Editing a minibinder against a PIN domain protein

The target is a PIN domain-containing protein from Candidatus Roizmanbacteria.

Target sequence: MGLIDTNLLVYAHNELSSYFIGAKTFLKNQANRSELCFTPQIFLEAYRIFTQKIEKPLTIKQAWQVIGYYQTFPSVRIVYPKASVLTIIERLSVRYKIKGSRIFDTYLVATMLCNDIKTIYTHNVKDLIMYKEIKVIDPLMQ

Starting binder: MSSKKKRRRFGLEAMSLFFEFVEVRRKYNYAKEESGSGSEEVKRLEKKVKEKKKRFEAIRKELLKLKNQ

Folding the sequences together gives this model.
Amino acid sequence: MGLIDTNLLVYAHNELSSYFIGAKTFLKNQANRSELCFTPQIFLEAYRIFTQKIEKPLTIKQAWQVIGYYQTFPSVRIVYPKASVLTIIERLSVRYKIKGSRIFDTYLVATMLCNDIKTIYTHNVKDLIMYKEIKVIDPLMQ
Amino acid sequence: MSSKKKRRRFGLEAMSLFFEFVEVRRKYNYAKEESGSGSEEVKRLEKKVKEKKKRFEAIRKELLKLKNQ
């Protein structure tokens, strides 16, 4: 079981990306083997990209429809931060010297850890590899 | 087949149908914007969107039934 980072979710919905087929294939295979885990933060980051950053953005309604459909799959688990999350963020930010907007990656990792989720799938390993408490896997690397 | 195994199987099919549906809808939206709603391609894609949506919604309803058991 592992968290699905924003980039994989976005690639699976952006037919102009060279990672489109690989990301879709990975999500389907991962759902077959285990649960797909997302957080509200992951969905909101995807929403920002869907409505603004991709070529031919989705409308607000279309973006929420995609996010809503993910929530209906029995293979999808939505993972929420718990009361301990700020304490975990503080510890991680001190340990890894995290400043500025990088704190939002730390928030994602802290949300994972307070829910005992130790694996994240991402195409952006570089930004998360420093966190020794988690396993970072790029499912698109061959 | 047990309820858990059935839910897993329908969930996998539903995800495939979901991707098919949202992709054809994006193609339809692009075609409509570029060619207008009267073009043959837009009419063809509209029929495809309706078909894919119907299949996806049918299996999603089955998933909701199994989840509520």

All structures and binding effects here are predicted by computation, and none has been measured.

The first candidate is R25→Q, in the binder's first helix, and it would seem from the prediction to leave affinity higher. Arginine makes a hydrogen bond to target Q65, which the shorter glutamine only grazes. Elsewhere, binder L12 and K67 gain contact with target K28 and P74, while binder F18 and R60 lose target V66 and Y69. These trades offer no clear explanation, but Q25 goes into the working design.

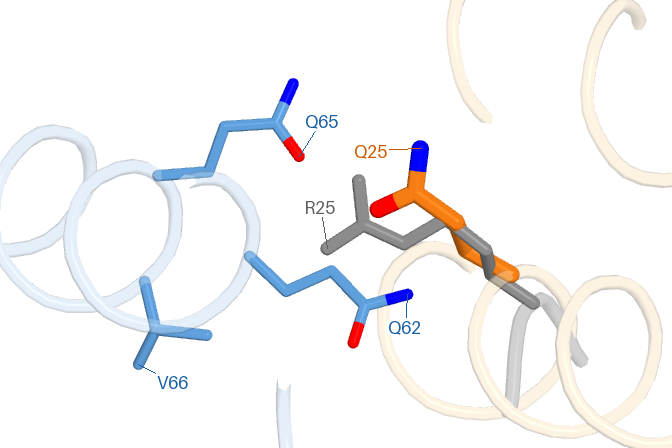
R25→Q beside target Q62, Q65 and V66, with the old side chain gray, the new one orange and target residues blue. The close-ups each come from a single predicted structure, whose polar contacts are dashed; the text counts only contacts that most of the models share.

With A14→V + F19→E + Q25→D + R26→F, all in the first helix, the binder is predicted to associate far less readily than the working design. The complex cannot be modelled with confidence. In the working design, F19 lies against target A12, H13, K24, L27 and K28, and R26 hydrogen-bonds to the backbone of target H13, E55 and K56. Glutamate would put a charge against nonpolar surface, and phenylalanine cannot make arginine's bonds, so either could contribute.

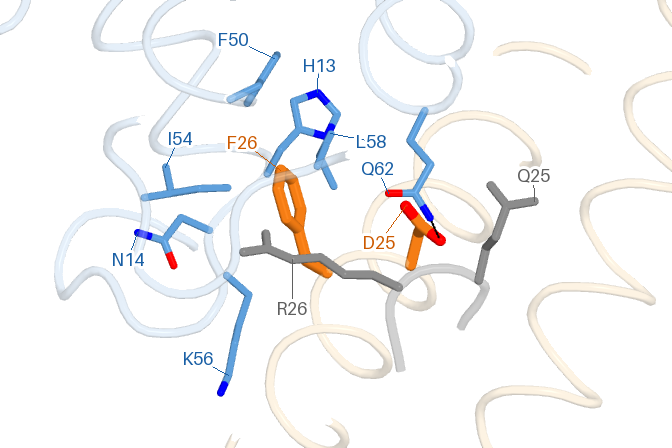
R26→F and Q25→D near target H13, K56, L58 and Q62.

Predicted affinity for A14→V + S16→W + F19→W + E23→Y drops sharply, and no reliable pose emerges. Every edit enlarges a side chain on the first helix. Binder A14 and S16 only brush target F73 and K28, while E23 has a salt bridge to target K24 that tyrosine cannot keep. Crowding around the site F19 already fills is plausible, though the edits cannot be separated.

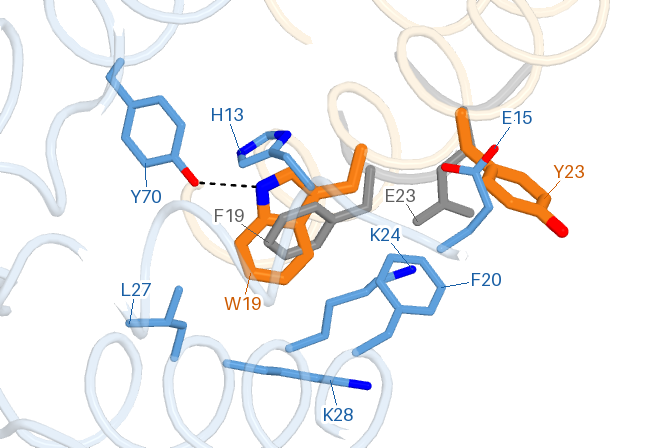
F19→W and E23→Y near target H13, F20, K24 and L27.

R8→Q + R26→Y + N29→Y + Y30→E appears to leave modelled affinity about where it was. Binder Q8 and E30 keep their predecessors' contacts with target N32 and K56. Y26 gives up arginine's backbone bonds, but hydrogen-bonds to target H13 and rests against it, L58 and V66. Y29 leans on target Q62, which asparagine hardly reached, and bonds to Q65. Gains may be offsetting losses, and the working design is unchanged.

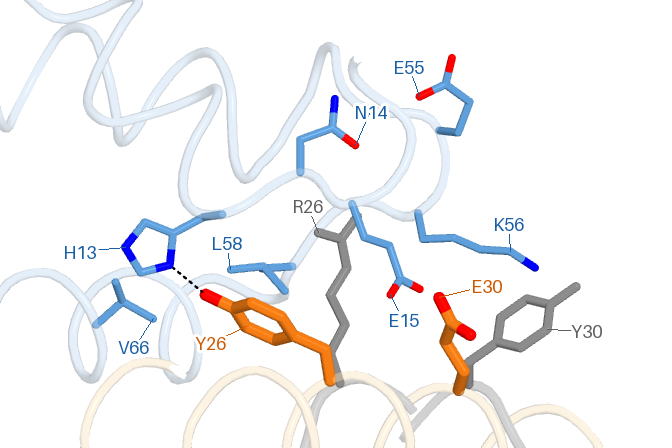
R26→Y and Y30→E near target H13, K56, L58 and V66.

The F18→H + F19→L + F21→W + R60→M candidate is expected to associate less readily than the working design. Binder F18 normally sits among target H13, Y69, Y70 and F73. The smaller, more polar histidine loses Y70, though it reaches V66, and leucine at 19 loses target L27. W21 still meets target Y69, while M60, on the second helix, loosens the contact with target T72. Poorer filling of the two phenylalanine sites is a reasonable suspect.

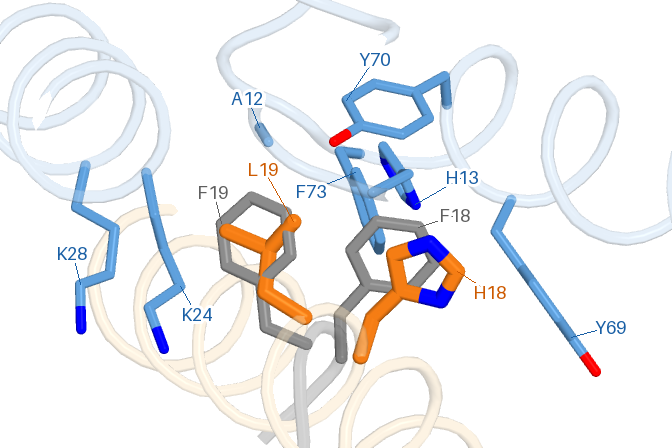
F19→L and F18→H among target A12, H13, K24, Y69, Y70 and F73.

For R8→N + L12→K + M15→Y + E23→P, predicted affinity falls a long way. Binder N8 draws back from target N32, and K12 shifts from target K28 to N32. Y15 actually reaches further than methionine, adding target A31, L36 and a hydrogen bond to S75. P23, however, loses the salt bridge to target K24 and puts a residue with no backbone NH inside a helix. That could outweigh the new contacts, although no edit is isolated.

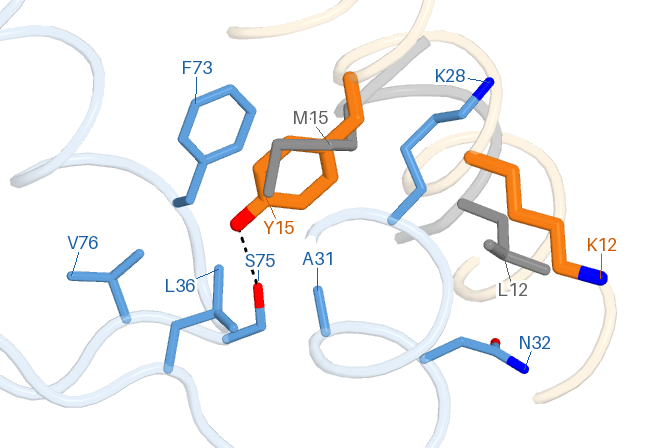
M15→Y and L12→K near target K28, A31, N32, F73 and S75.

M15→D on its own would seem to leave computed affinity far lower, with no dependable pose. Methionine in this first-helix position lies between target K28 and F73. Aspartate might look like a partner for the lysine, but it is short and costly to remove from water. The likely reading is that this site needs a greasy side chain against the F73 ring and the carbon stem of K28.

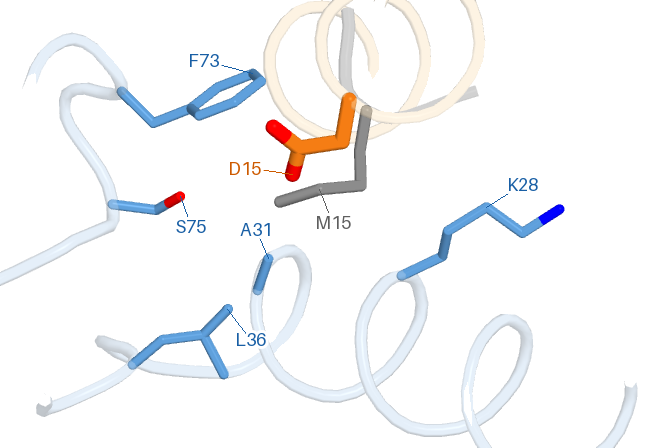
M15→D, laid onto the earlier design's pose, near target K28, A31, L36 and F73.

The Q25→D variant is predicted to associate about as readily as the working design. Glutamine skims target Q65, and aspartate skims both Q62 and Q65, with no hydrogen bond in either case. The edit is not kept, but it suggests that D25 alone did not cause the earlier loss in the group containing F19→E.

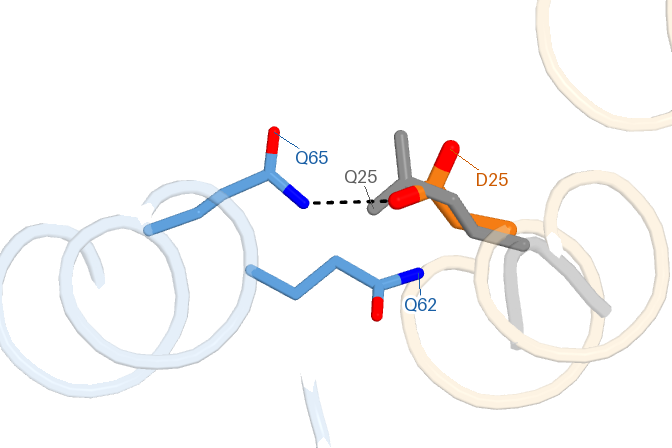
Q25→D beside target Q62 and Q65.

Predicted affinity for L12→P + M15→G + F18→Y + F19→M goes down steeply, and the binder cannot be placed with confidence. These first-helix positions normally cover the target from A12 and H13 across to K28 and F73. Proline and glycine both tend to destabilize helices, and glycine removes the M15 side chain altogether. With such disruptive company, little can be concluded about Y18 or M19.

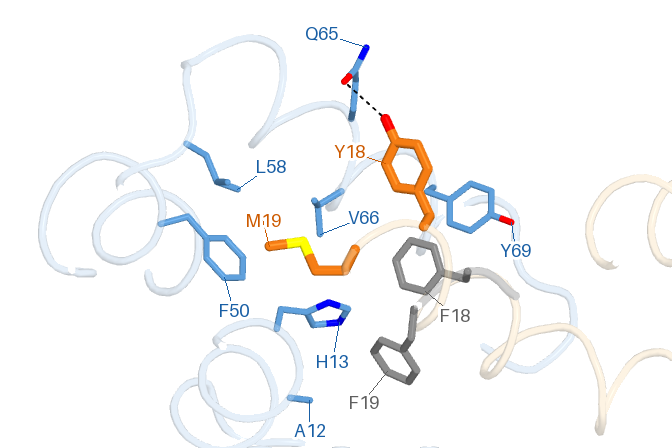
F18→Y and F19→M near target A12, H13, V66 and Y69.

F18→N + R26→L + Y30→S + R60→N looks to leave modelled affinity much lower, again without a trustworthy pose. Asparagine at 18 removes a ring from the target's aromatic cluster, and leucine at 26 cannot hydrogen-bond to the target backbone. Binder Y30 and R60, which rest on target K56 and T72, also shrink. Several anchors may be failing together.

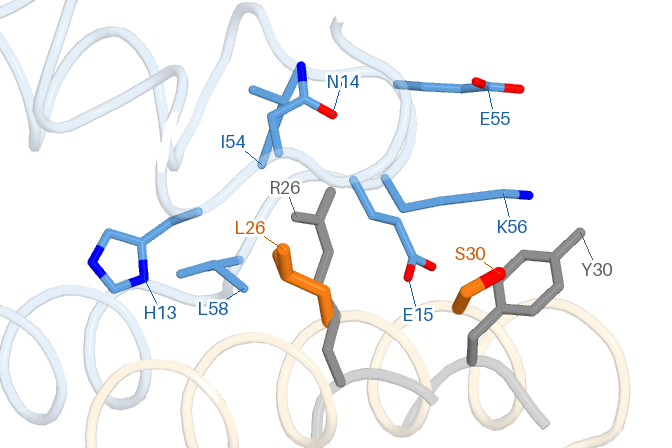
R26→L and Y30→S near target H13, E55, K56 and L58.

With S16→T + V22→N + R60→Q + K67→N, the binder is expected to associate about as readily as the working design. Binder positions 16 and 22 remain in light contact with target K28 and with H13 and V66, respectively. On the second helix, N67 still meets target P74, and Q60 turns a simple contact with target T72 into a hydrogen bond. The new bond brings no evident net benefit, and none of these edits is kept.

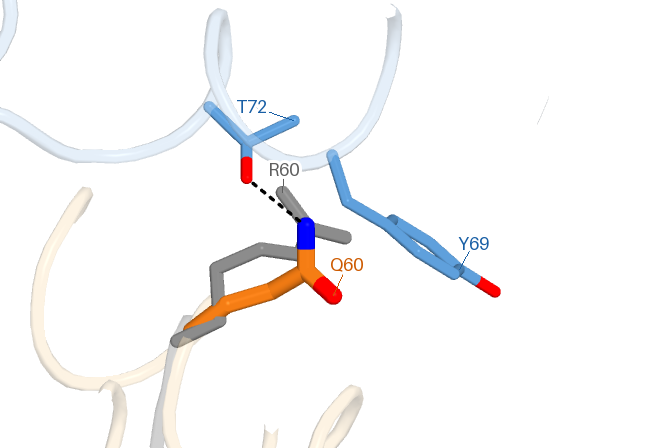
R60→Q beside target Y69 and T72.

Predicted affinity for Y30→W stays roughly the same. Both rings lie against target K56, at the far end of the first helix's contact surface. Glutamate also kept that contact in an earlier group, so the position seems permissive. Tyrosine stays.

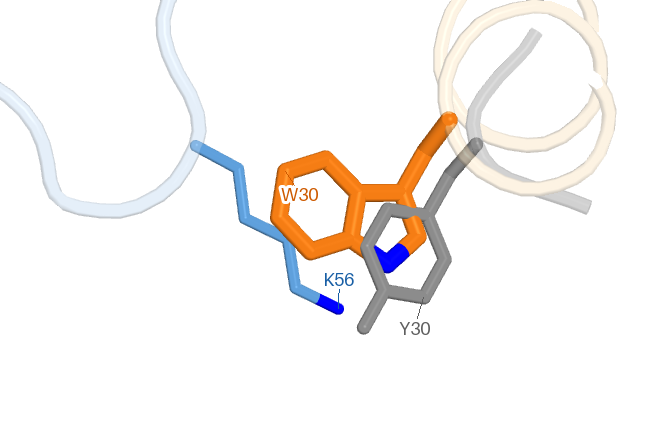
Y30→W beside target K56.

It would seem that E23→Q leaves computed affinity essentially where it was. Binder E23 rests on target F20 and pairs with K24, whereas glutamine loses the salt bridge and only brushes F20 and E15. Binder S16 gains a hydrogen bond to target K28, which may compensate, or the salt bridge may simply be worth little. E23 remains in the working design.

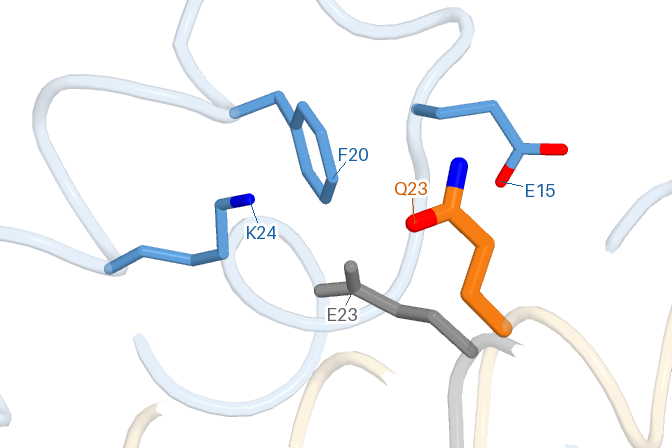
E23→Q near target E15, F20 and K24.

The F21→E variant is predicted to associate less readily than the working design. Phenylalanine, in the middle of the first helix, lies against the ring of target Y69, and glutamate scarcely reaches it. The same neighboring contacts appear as with E23→Q, yet this time there is a net loss. Covering Y69 with a nonpolar ring probably matters.

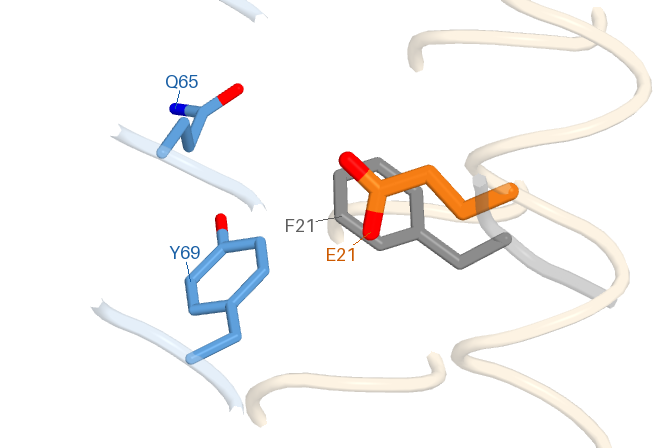
F21→E beside target Q65 and Y69.

For S16→D + Q25→D + N29→Y + R60→N, predicted affinity goes up by a large margin, and the candidate becomes the working design. Where serine hardly touched target K28, D16 forms a salt bridge. D25 hydrogen-bonds to target Q62, and Y29 settles against target T59. N60 replaces arginine's simple contact with hydrogen bonds to both the side chain and backbone of target T72. Binder M15, F18 and V22 also gain contact with target L27, V66 and H13, respectively, though F19 loses K28.

Short polar side chains meeting nearby partners may let the nonpolar core sit more snugly. No single edit can take the credit, however: D25 made no clear difference alone, Y29 appeared in a neutral group, N60 in a much poorer one, and D16 is tried only here.

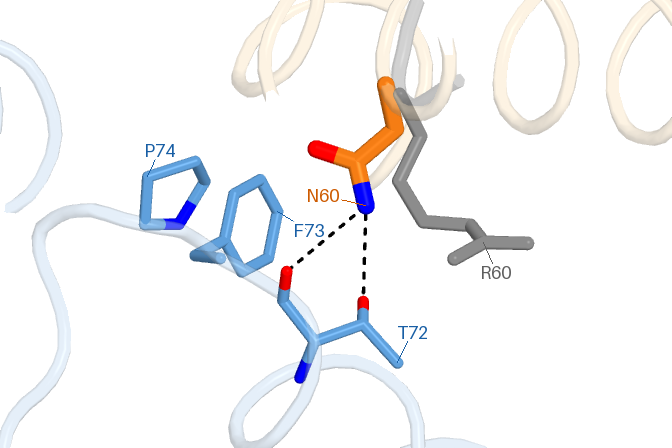
R60→N beside target T72, F73 and P74.

E57→F, on the second helix, would seem to leave predicted affinity lower. Glutamate hydrogen-bonds to target Y69, and phenylalanine can only lie against it. Binder V22 and L64 also lose contact with target H13 and P74. With binder F18 and F21 already on that tyrosine, a partner for its hydroxyl is probably more useful than another ring, and E57 stays.

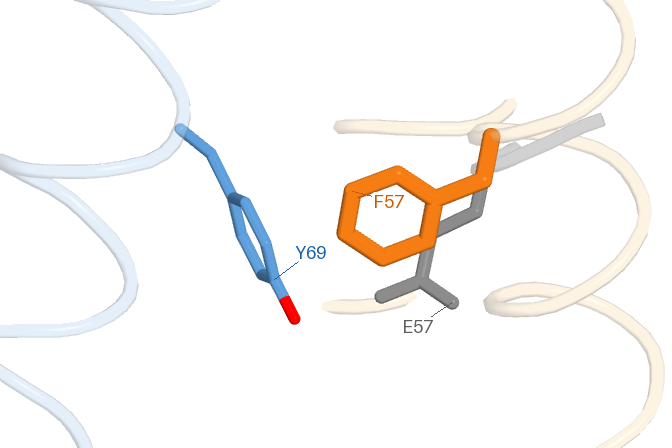
E57→F beside target Y69.

The best design overall therefore differs from the start by S16→D + R25→D + N29→Y + R60→N. It is predicted to bind far better than the starting binder, and its interface is modelled with confidence.

Final binder: MSSKKKRRRFGLEAMDLFFEFVEVDRKYYYAKEESGSGSEEVKRLEKKVKEKKKRFEAINKELLKLKNQ

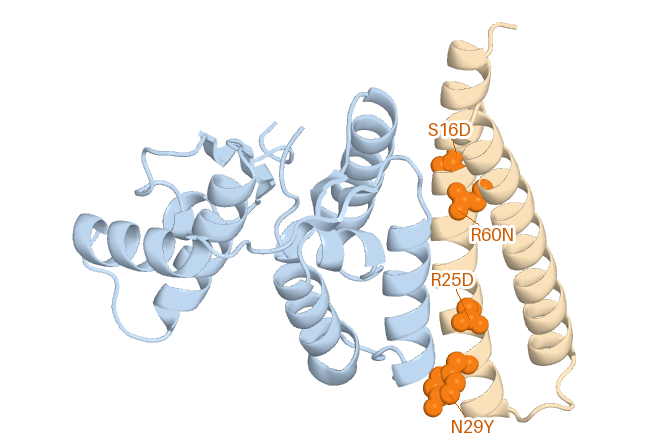
The whole final complex, with the target pale blue, the binder pale orange and side chains that differ from the start as orange spheres.

For this target, the predictions favor a nonpolar face on the binder's first helix: M15 against target L27, K28 and F73, F18 among H13, V66, Y69, Y70 and F73, F19 against A12, H13, K24 and L27, and F21 on Y69. Single edits support the roles of M15 and F21, while the case for F18 and F19 rests on contacts and grouped edits.

Around that face, they favor polar side chains with a partner in reach: binder E57 for target Y69 and, as a set, D16 for K28, D25 for Q62 and N60 for T72, together with Y29 against T59. Binder R26 bonds to the target backbone, though tyrosine was tolerated there in one group, and positions 23 and 30 allow some latitude. The predictions argue against acidic residues at binder 15 or 21 and against phenylalanine at 57. Less directly, they also warn against polar replacements for F18 or F19, added bulk around F19, and proline or glycine in the binding helix.